Student: The target is a DUF3310 domain-containing protein from a prokaryotic double-stranded DNA virus, and the binder is a nanobody. Numbers run straight along each chain.
Target sequence: MIMKQKTKIPSYYIGKTYKYEARKVIEDFQADNYNIGTAITYLLRAGKKSGNPLKQDIQKAINHLKFELDRLC
Starting nanobody: QVQLVESGGGLVQAGASLRLSCAASGSSFSSYIYAVGWYRQAPGKQRELVAAIRIGSGKTNYADSVKGRFTISRDRAKNMVYLQMNSLKPEDTAVYYCNFNIVDDDDFEESWGQGTQVTVSS

Here is the predicted structure of the unmutated complex.
């Protein structure tokens, strides 16, 4: 029998009240835009991952939004 | 800790093909990878997204400048993502980076590796 590693979803990617998973939200709303989807993941967890201050997560979201703006004419 | 390793770059003539690879070193990341993006950065220019793939659905996106010439793909069995680059042009010359979008791995945090150089001579 091959043991498969189970995925453990970090708490900062699960909503506190309704338990929505960040991955599913991004797949449902932003399947076609990698930069926007990535920016949203950083915003949804902003300030909630130990070792990643709120300012850093905001900056990572901004970086990906800028990548997207540069891609557009 | 998961680290991204790009490979497959080189010096080629215009019209040639190259295949870039993106792998995670360390523990298996296939169950954690939501999406992968390939970016490139030419000297004096800003880093730009050229292709992305959602690992679960296989849905892809491309920059207009590479559409029809580049193909991003995944190999779930090997935990690999590839960028097939056909009909290469001098303007494709850049350092190419892969970037993971992981929303279910507490050990991963976004960082940019050294990348892999692609040089296309005319």
């Amino acid at each position: 029998m091959i043991m498969k590693q189970k995925t453990k979803i970090p708490s900062y990617y699960i909503g506190k009240t309704y338990k929505y998973e960040a991955r599913k939200v991004i797949e449902d709303f932003q399947a076609d835009n990698y930069n926007i989807g990535t920016a949203i993941t950083y915003l949804l967890r902003a300030g909630k991952k130990s070792g990643n201050p709120l300012k850093q997560d905001i900056q990572k979201a901004i970086n990906h939004l800028k990548f997207e703006l540069d891609r557009l004419c | 800790q998961v680290q991204l390793v790009e490979s497959g770059g080189g010096l080629v003539q215009a019209g040639a093909s190259l295949r870039l690879s993106c792998a995670a070193s360390g523990s298996s990341f296939s169950s954690y990878i939501y999406a992968v993006g390939w970016y490139r950065q030419a000297p004096g220019k800003q880093r730009e997204l050229v292709a992305a793939i959602r690992i679960g659905s296989g849905k892809t996106n491309y920059a207009d400048s590479v559409k029809g010439r580049f193909t991003i793909s995944r190999d779930r069995a090997k935990n690999m993502v590839y960028l097939q680059m056909n009909s290469l042009k001098p303007e494709d010359t850049a350092v190419y980076y892969c970037n993971f979008n992981i929303v279910d791995d507490d050990d991963f945090e976004e960082s940019w590796g050294q990348g892999t150089q692609v040089t296309v001579s005319s």
Which surface of the target does the binder cover?

Tutor: Mostly a helical face centred on the target's Tyr34, with Arg23, Ile26, Glu27, Thr38, Thr41 and Phe67 around it. Nearby loops add Tyr12, Tyr13, Ala31 and Asp32, and Arg45, Lys49 and Lys60 make one area strongly positive. The binder brings Tyr32 and Tyr34 from CDR1, Arg54, Lys59 and Asn61 from CDR2, and a long, acidic CDR3 whose Glu109 faces the positive area. Everything here, shapes and outcomes alike, is computed from predicted structures and judged at the interface; nothing is measured.

Student: Start with Ser31Leu + Ala52Ile, in CDR1 and CDR2. In the computational model, does this mutant tighten or loosen the complex with the target?

Tutor: It loosens the modelled complex, so the start remains the best design so far. Ser31 only grazes the target's Thr7, while Ala52 sits against its Tyr34. With both edits the model finds no dependable placement, perhaps because the bulkier Ile52 crowds Tyr34.

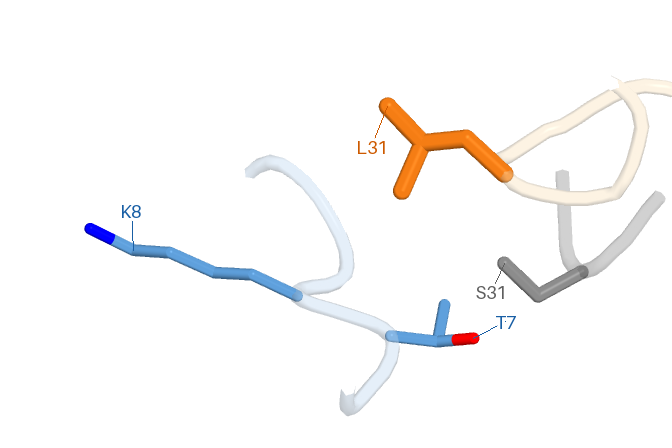
Ser31Leu laid onto the earlier design's pose, near the target's Thr7 and Lys8, with the old side chain gray, the new one orange and target residues blue. In every panel, a dashed line is a polar contact in that particular model; a bond that most other predictions lack is treated as absent in the text.

Student: Next, Tyr34Ser + Gly37Ala, both in CDR1. Does it confer improved recognition of the target?

Tutor: Yes, predicted recognition improves, and both edits are carried forward. Binder Tyr34 covers the target's Arg23, Ile26 and Glu27; Ser34 keeps only Arg23. Ala37, however, now rests against the target's Tyr34, which Gly37 merely brushed. That small nonpolar contact may repay the loss, but the edits aren't separated.

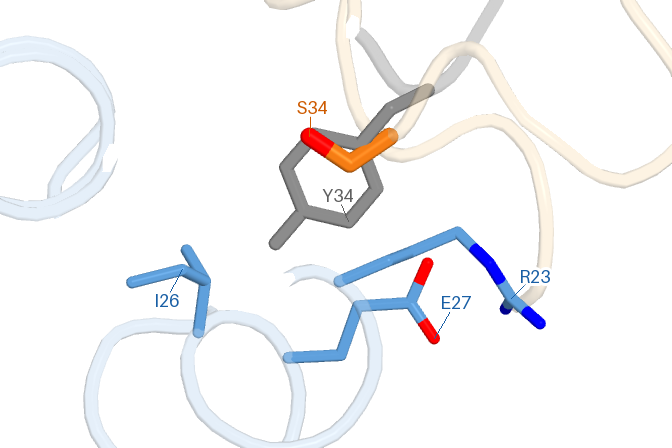
Tyr34Ser beside the target's Arg23, Ile26 and Glu27.

Student: From there, Val36Leu + Arg54Ile, in CDR1 and CDR2. What's the likely effect?

Tutor: Likely a loss in binding, so neither edit is kept. Position 36 just skims the target's Tyr34 with either side chain. Arg54 hydrogen-bonds to the backbone of the target's Gln30 and Ala31; Ile54 still touches Ala31 but, being nonpolar, can't replace those bonds. That may explain the drop in this pairing.

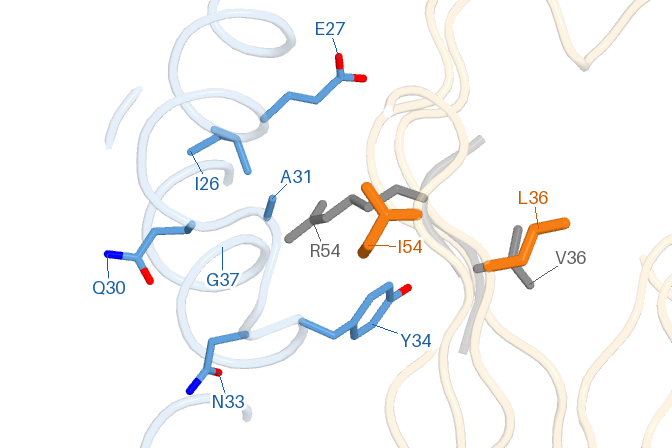
Val36Leu and Arg54Ile near the target's Glu27, Gln30, Ala31 and Tyr34.

Student: Hey, Tyr32Met + Glu109Arg, in CDR1 and CDR3: good idea or bad idea for binding?

Tutor: Bad idea; predicted binding drops, and the best design so far stands. Met32 still finds neighbours, Lys8, Ile9 and Pro10, in place of Tyr32's Thr7 and Ile9. Glu109 pairs with the target's Arg45 and Lys60 and hydrogen-bonds to Asn52. Arg109 loses all that and sits near Lys60 with the same charge, a probable source of repulsion.

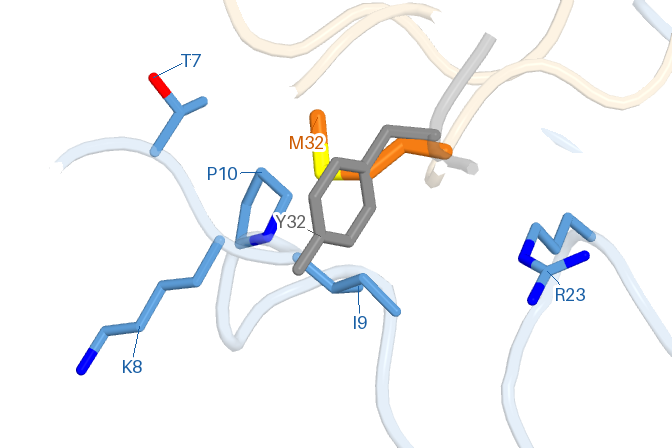
Tyr32Met near the target's Thr7, Lys8, Ile9 and Pro10.

Student: Tyr32Leu + Ile102Val, in CDR1 and CDR3. Is this mutant an upgrade?

Tutor: No, a predicted downgrade, and it is dropped. Tyr32 lies against the target's Thr7 and Ile9, whereas Leu32 holds nothing steadily. Ile102 skims Tyr13 and Thr41, and the shorter Val102 loses even that. Reduced reach at both positions is a plausible reason, though their shares can't be divided.

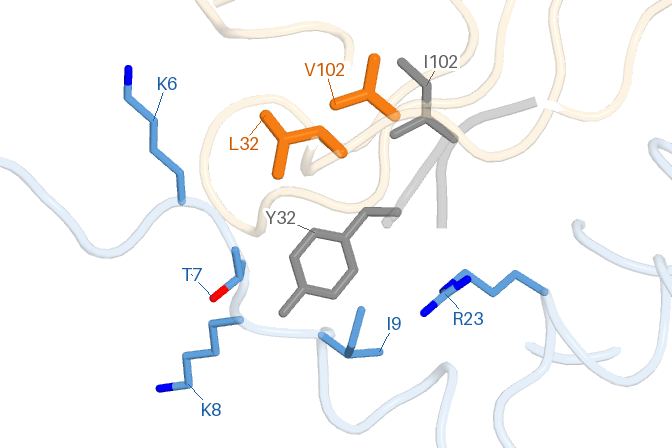
Tyr32Leu and Ile102Val, with the target's Thr7, Ile9 and Arg23 among the residues drawn.

Student: Asn101Asp + Phe108Trp, both in CDR3. Relative to the best design so far, is this variant a tighter or a looser binder of the target?

Tutor: Looser, and by a large margin in the prediction; it isn't adopted. Asn101 rests on the target's Tyr34, bonds to it through its backbone, and hydrogen-bonds to Thr41. Phe108 contributes a backbone bond to Lys49. With both replaced, the model can't place the loop reliably. A negative charge at 101 may suit this neutral, polar pocket poorly, but Trp108 could share the blame.

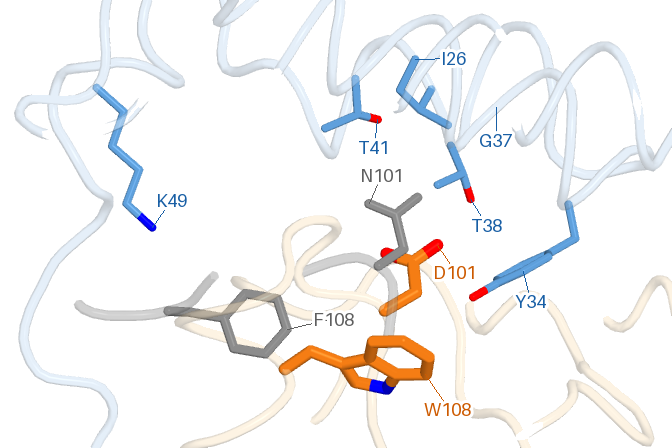
Asn101Asp and Phe108Trp near the target's Tyr34, Thr38, Thr41 and Lys49.

Student: Ala37Leu + Phe100Trp, in CDR1 and CDR3. In the computational model, does it tighten or loosen the complex?

Tutor: It loosens the modelled complex badly, and the best design so far is unchanged. Ala37 lies directly on the target's Tyr34, and Phe100 touches the same residue lightly. Both edits add bulk around one tyrosine, so crowding is a reasonable inference; no trustworthy arrangement remains to show it.

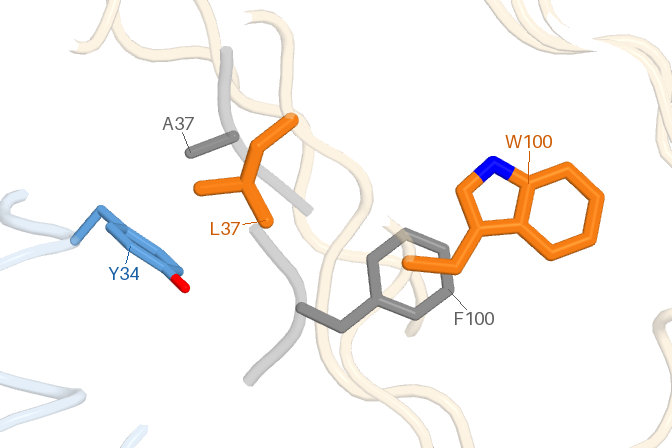
Ala37Leu and Phe100Trp around the target's Tyr34.

Student: Tyr32Arg + Ala37Met, both in CDR1. Does that confer improved recognition of the target?

Tutor: No, predicted recognition worsens greatly, and both edits are discarded. Tyr32's contacts with Thr7 and Ile9 and Ala37's with Tyr34 have no reliable successors. Arg32 would add positive charge near the target's Lys8 and Arg23, while Met37 is again much larger than alanine. Either could do the harm.

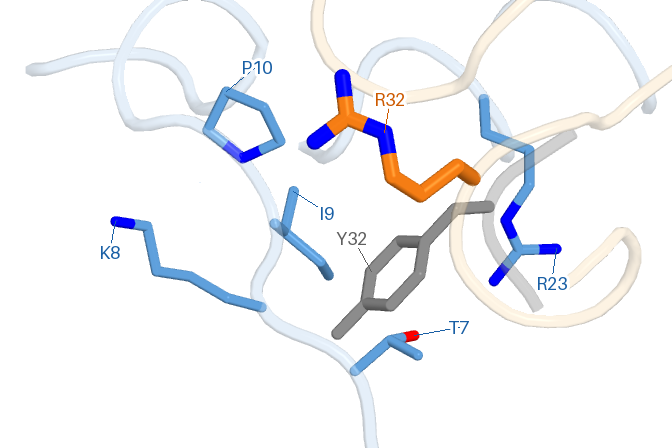
Tyr32Arg laid onto the earlier design's pose, near the target's Thr7, Lys8, Ile9 and Arg23.

Student: Tyr32Ser + Asp105Glu, in CDR1 and CDR3. What's the likely effect?

Tutor: Likely a loss in binding, so the mutant isn't kept. Ser32 still meets the target's Thr7 but no longer reaches Ile9, as expected of a smaller side chain. Position 105 makes only glancing contacts before and after. The loss of tyrosine's bulk is the likelier cause, though not an isolated one.

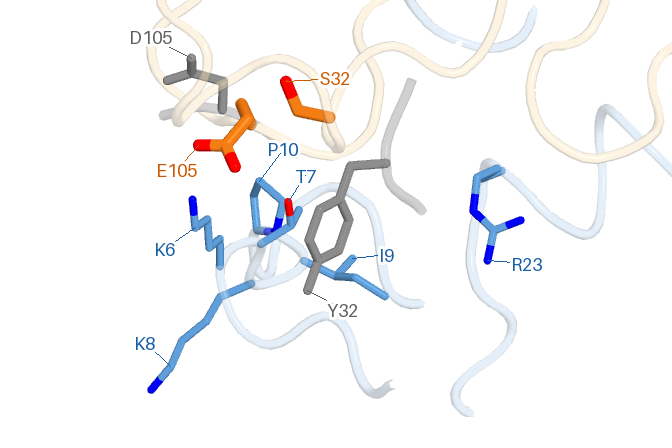
Tyr32Ser and Asp105Glu near the target's Thr7, Lys8, Ile9 and Pro10.

Student: Hey, Arg54Ile + Val103Ala, in CDR2 and CDR3: good idea or bad idea for binding?

Tutor: Good idea, predicted affinity rises, and both edits are carried forward. Arg54 again gives up its bonds to the backbone of Gln30 and Ala31, but Ile54 lies against the target's Glu27 and Ala31. Ala103 retains only light contact where Val103 met Tyr13 and Arg23. Meanwhile Ile102 settles onto Tyr13 and Ala22, and Phe100's backbone bonds to Tyr34. Those gains may outweigh the losses. Arg54Ile came with a loss beside Val36Leu, so its value seems to depend on context.

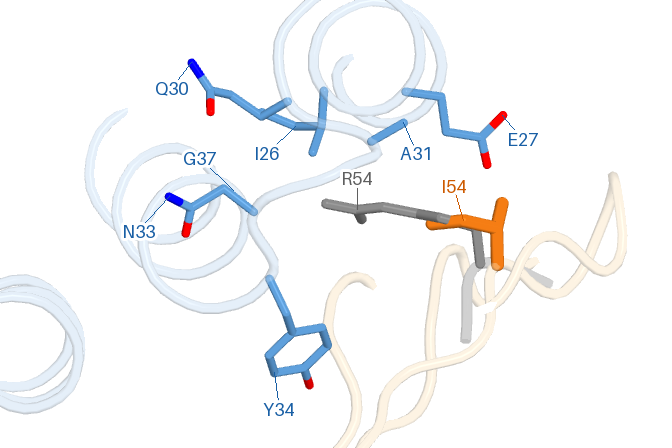
Arg54Ile near the target's Glu27, Gln30 and Ala31.

Student: On that design, Val36Phe + Glu110Ala, in CDR1 and CDR3. Is it an upgrade?

Tutor: No, a predicted downgrade, and the best design so far stays. Phe36 skims the target's Tyr34 just as Val36 does. Glu110 hydrogen-bonds to Tyr42 and His64; Ala110 has no polar group to do so and makes no steady contact. That is the clearest candidate for the loss.

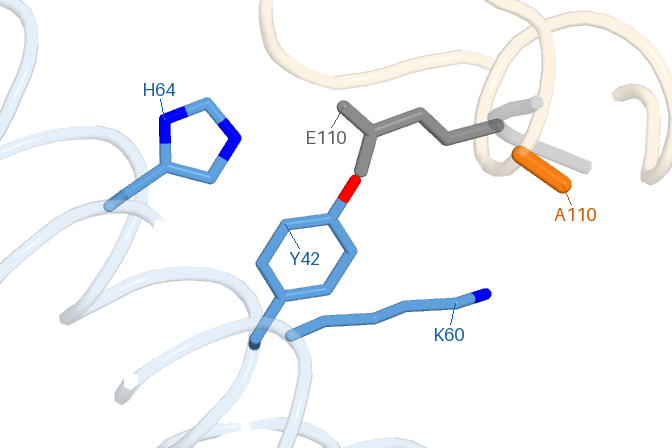
Glu110Ala near the target's Tyr42, Lys60 and His64.

Student: Asn61Arg + Ile102Ser, in CDR2 and CDR3. Relative to the best design so far, a tighter or a looser binder?

Tutor: Looser by a wide margin, as predicted, so neither edit enters. Asn61 hydrogen-bonds to the backbone of the target's Ala31. Ile102 nestles among Tyr13, Ala22, Arg23 and Thr41, where a small polar serine would probably fill less space. The mutant has no dependable placement, so the damage can't be assigned.

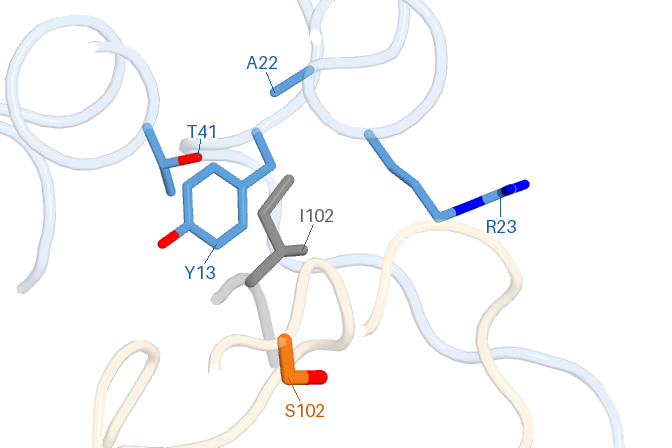
Ile102Ser laid onto the earlier design's pose, near the target's Tyr13, Ala22, Arg23 and Thr41.

Student: Asn101Lys + Asp106Gly, both in CDR3. In the computational model, does it tighten or loosen the complex?

Tutor: It loosens the modelled complex severely, and both edits are rejected. Asn101 touches the target's Tyr34 and Thr38 and hydrogen-bonds to Thr38, while Asp106 hydrogen-bonds to Tyr12. Gly106 has no side chain to keep that bond, and Lys101 puts a long, charged group where a compact, neutral one sat. Both changes may contribute.

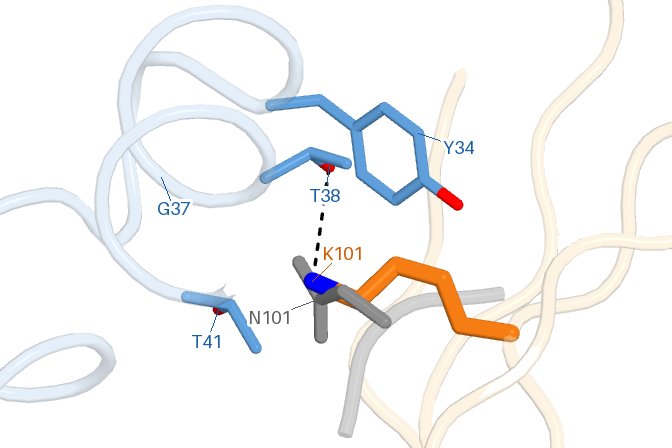
Asn101Lys near the target's Tyr34, Gly37, Thr38 and Thr41.

Student: Ser34Gly + Asn61Arg, in CDR1 and CDR2. Does it confer improved recognition of the target?

Tutor: No, predicted recognition worsens greatly; the best design so far holds. Ser34 touches the target's Arg23 and hydrogen-bonds to Glu27, and glycine lacks the side chain for either. Asn61Arg also appears in another heavy loss, which makes it suspect, but never alone.

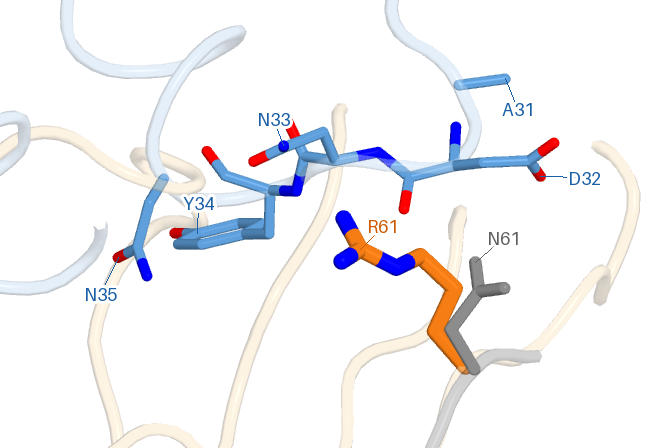
Asn61Arg laid onto the earlier design's pose, near the target's Ala31, Asp32 and Tyr34.

Student: Val36Leu + Phe108Leu, in CDR1 and CDR3. What's the likely effect?

Tutor: Likely a gain in binding, and both edits are carried forward. The contacts explain little. Leu36 skims the target's Tyr34 as Val36 does, and position 108 keeps its bond to Lys49, which comes from the backbone and so can survive a side-chain swap. Glu109 also comes to rest on Asn52, a modest extra.

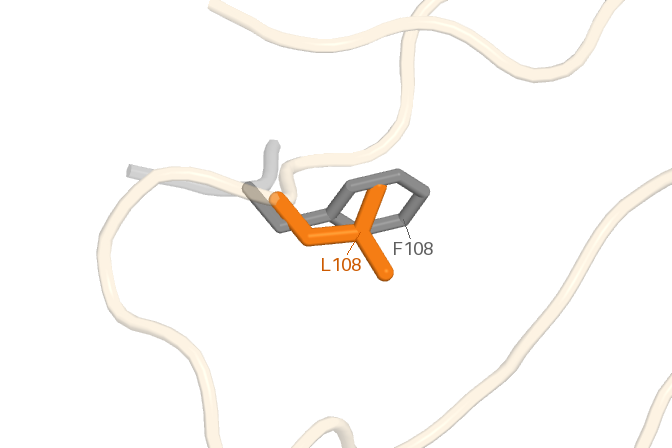
Phe108Leu in CDR3, with no target residue close enough to be drawn.

Student: Hey, Ser34Tyr + Leu36Val, both in CDR1: good idea or bad idea for binding?

Tutor: Good idea, predicted affinity rises, and both edits are kept, restoring the starting residues at these positions. Tyr34 gives up serine's bond to Glu27 but covers Arg23, Ile26 and Glu27, probably through its larger aromatic surface. Position 36 still just grazes Tyr34, so it explains little.

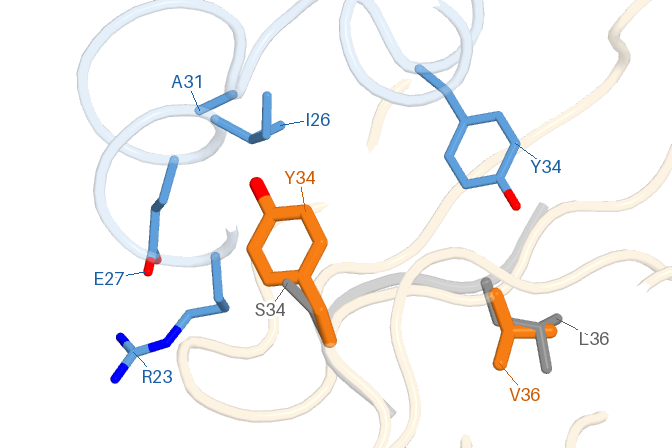
Ser34Tyr and Leu36Val near the target's Arg23, Ile26, Glu27 and Tyr34.

Student: Which design is the overall best, and how does it differ from the start?

Tutor: This last mutant. It carries Gly37Ala, Arg54Ile, Val103Ala and Phe108Leu, and is predicted to be far better than the start.
Final nanobody: QVQLVESGGGLVQAGASLRLSCAASGSSFSSYIYAVAWYRQAPGKQRELVAAIIIGSGKTNYADSVKGRFTISRDRAKNMVYLQMNSLKPEDTAVYYCNFNIADDDDLEESWGQGTQVTVSS

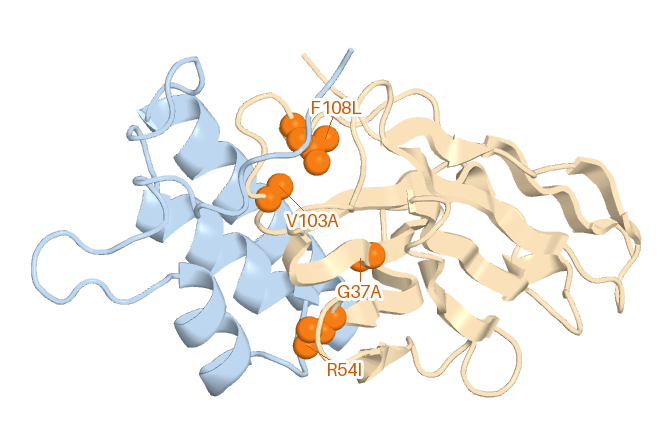
The whole final complex, target pale blue and binder pale orange, with side chains that differ from the start as orange spheres.

Student: What, then, does this target want from a binder?

Tutor: The predictions favor a close fit around the target's Tyr34. Position 37 should be small but not bare: alanine does well, while mutants with leucine or methionine fail badly. Position 101 favors asparagine, neutral and compact, over aspartate or lysine. Position 102 favors isoleucine's greasy bulk over valine or serine. Tyrosine looks best at 32, since all four replacements come with losses, and it also serves well at 34, though serine is tolerated there.

Toward the positive area, keep Glu109 for Arg45, Lys49 and Lys60, and Glu110 for Tyr42 and His64. Keep Asp106 for Tyr12, and avoid arginine at 61. Isoleucine at 54, alanine at 103 and leucine at 108 belong to the best design, but their separate worth is unproven. Most edits came in pairs, so these are leanings to test singly, not rules.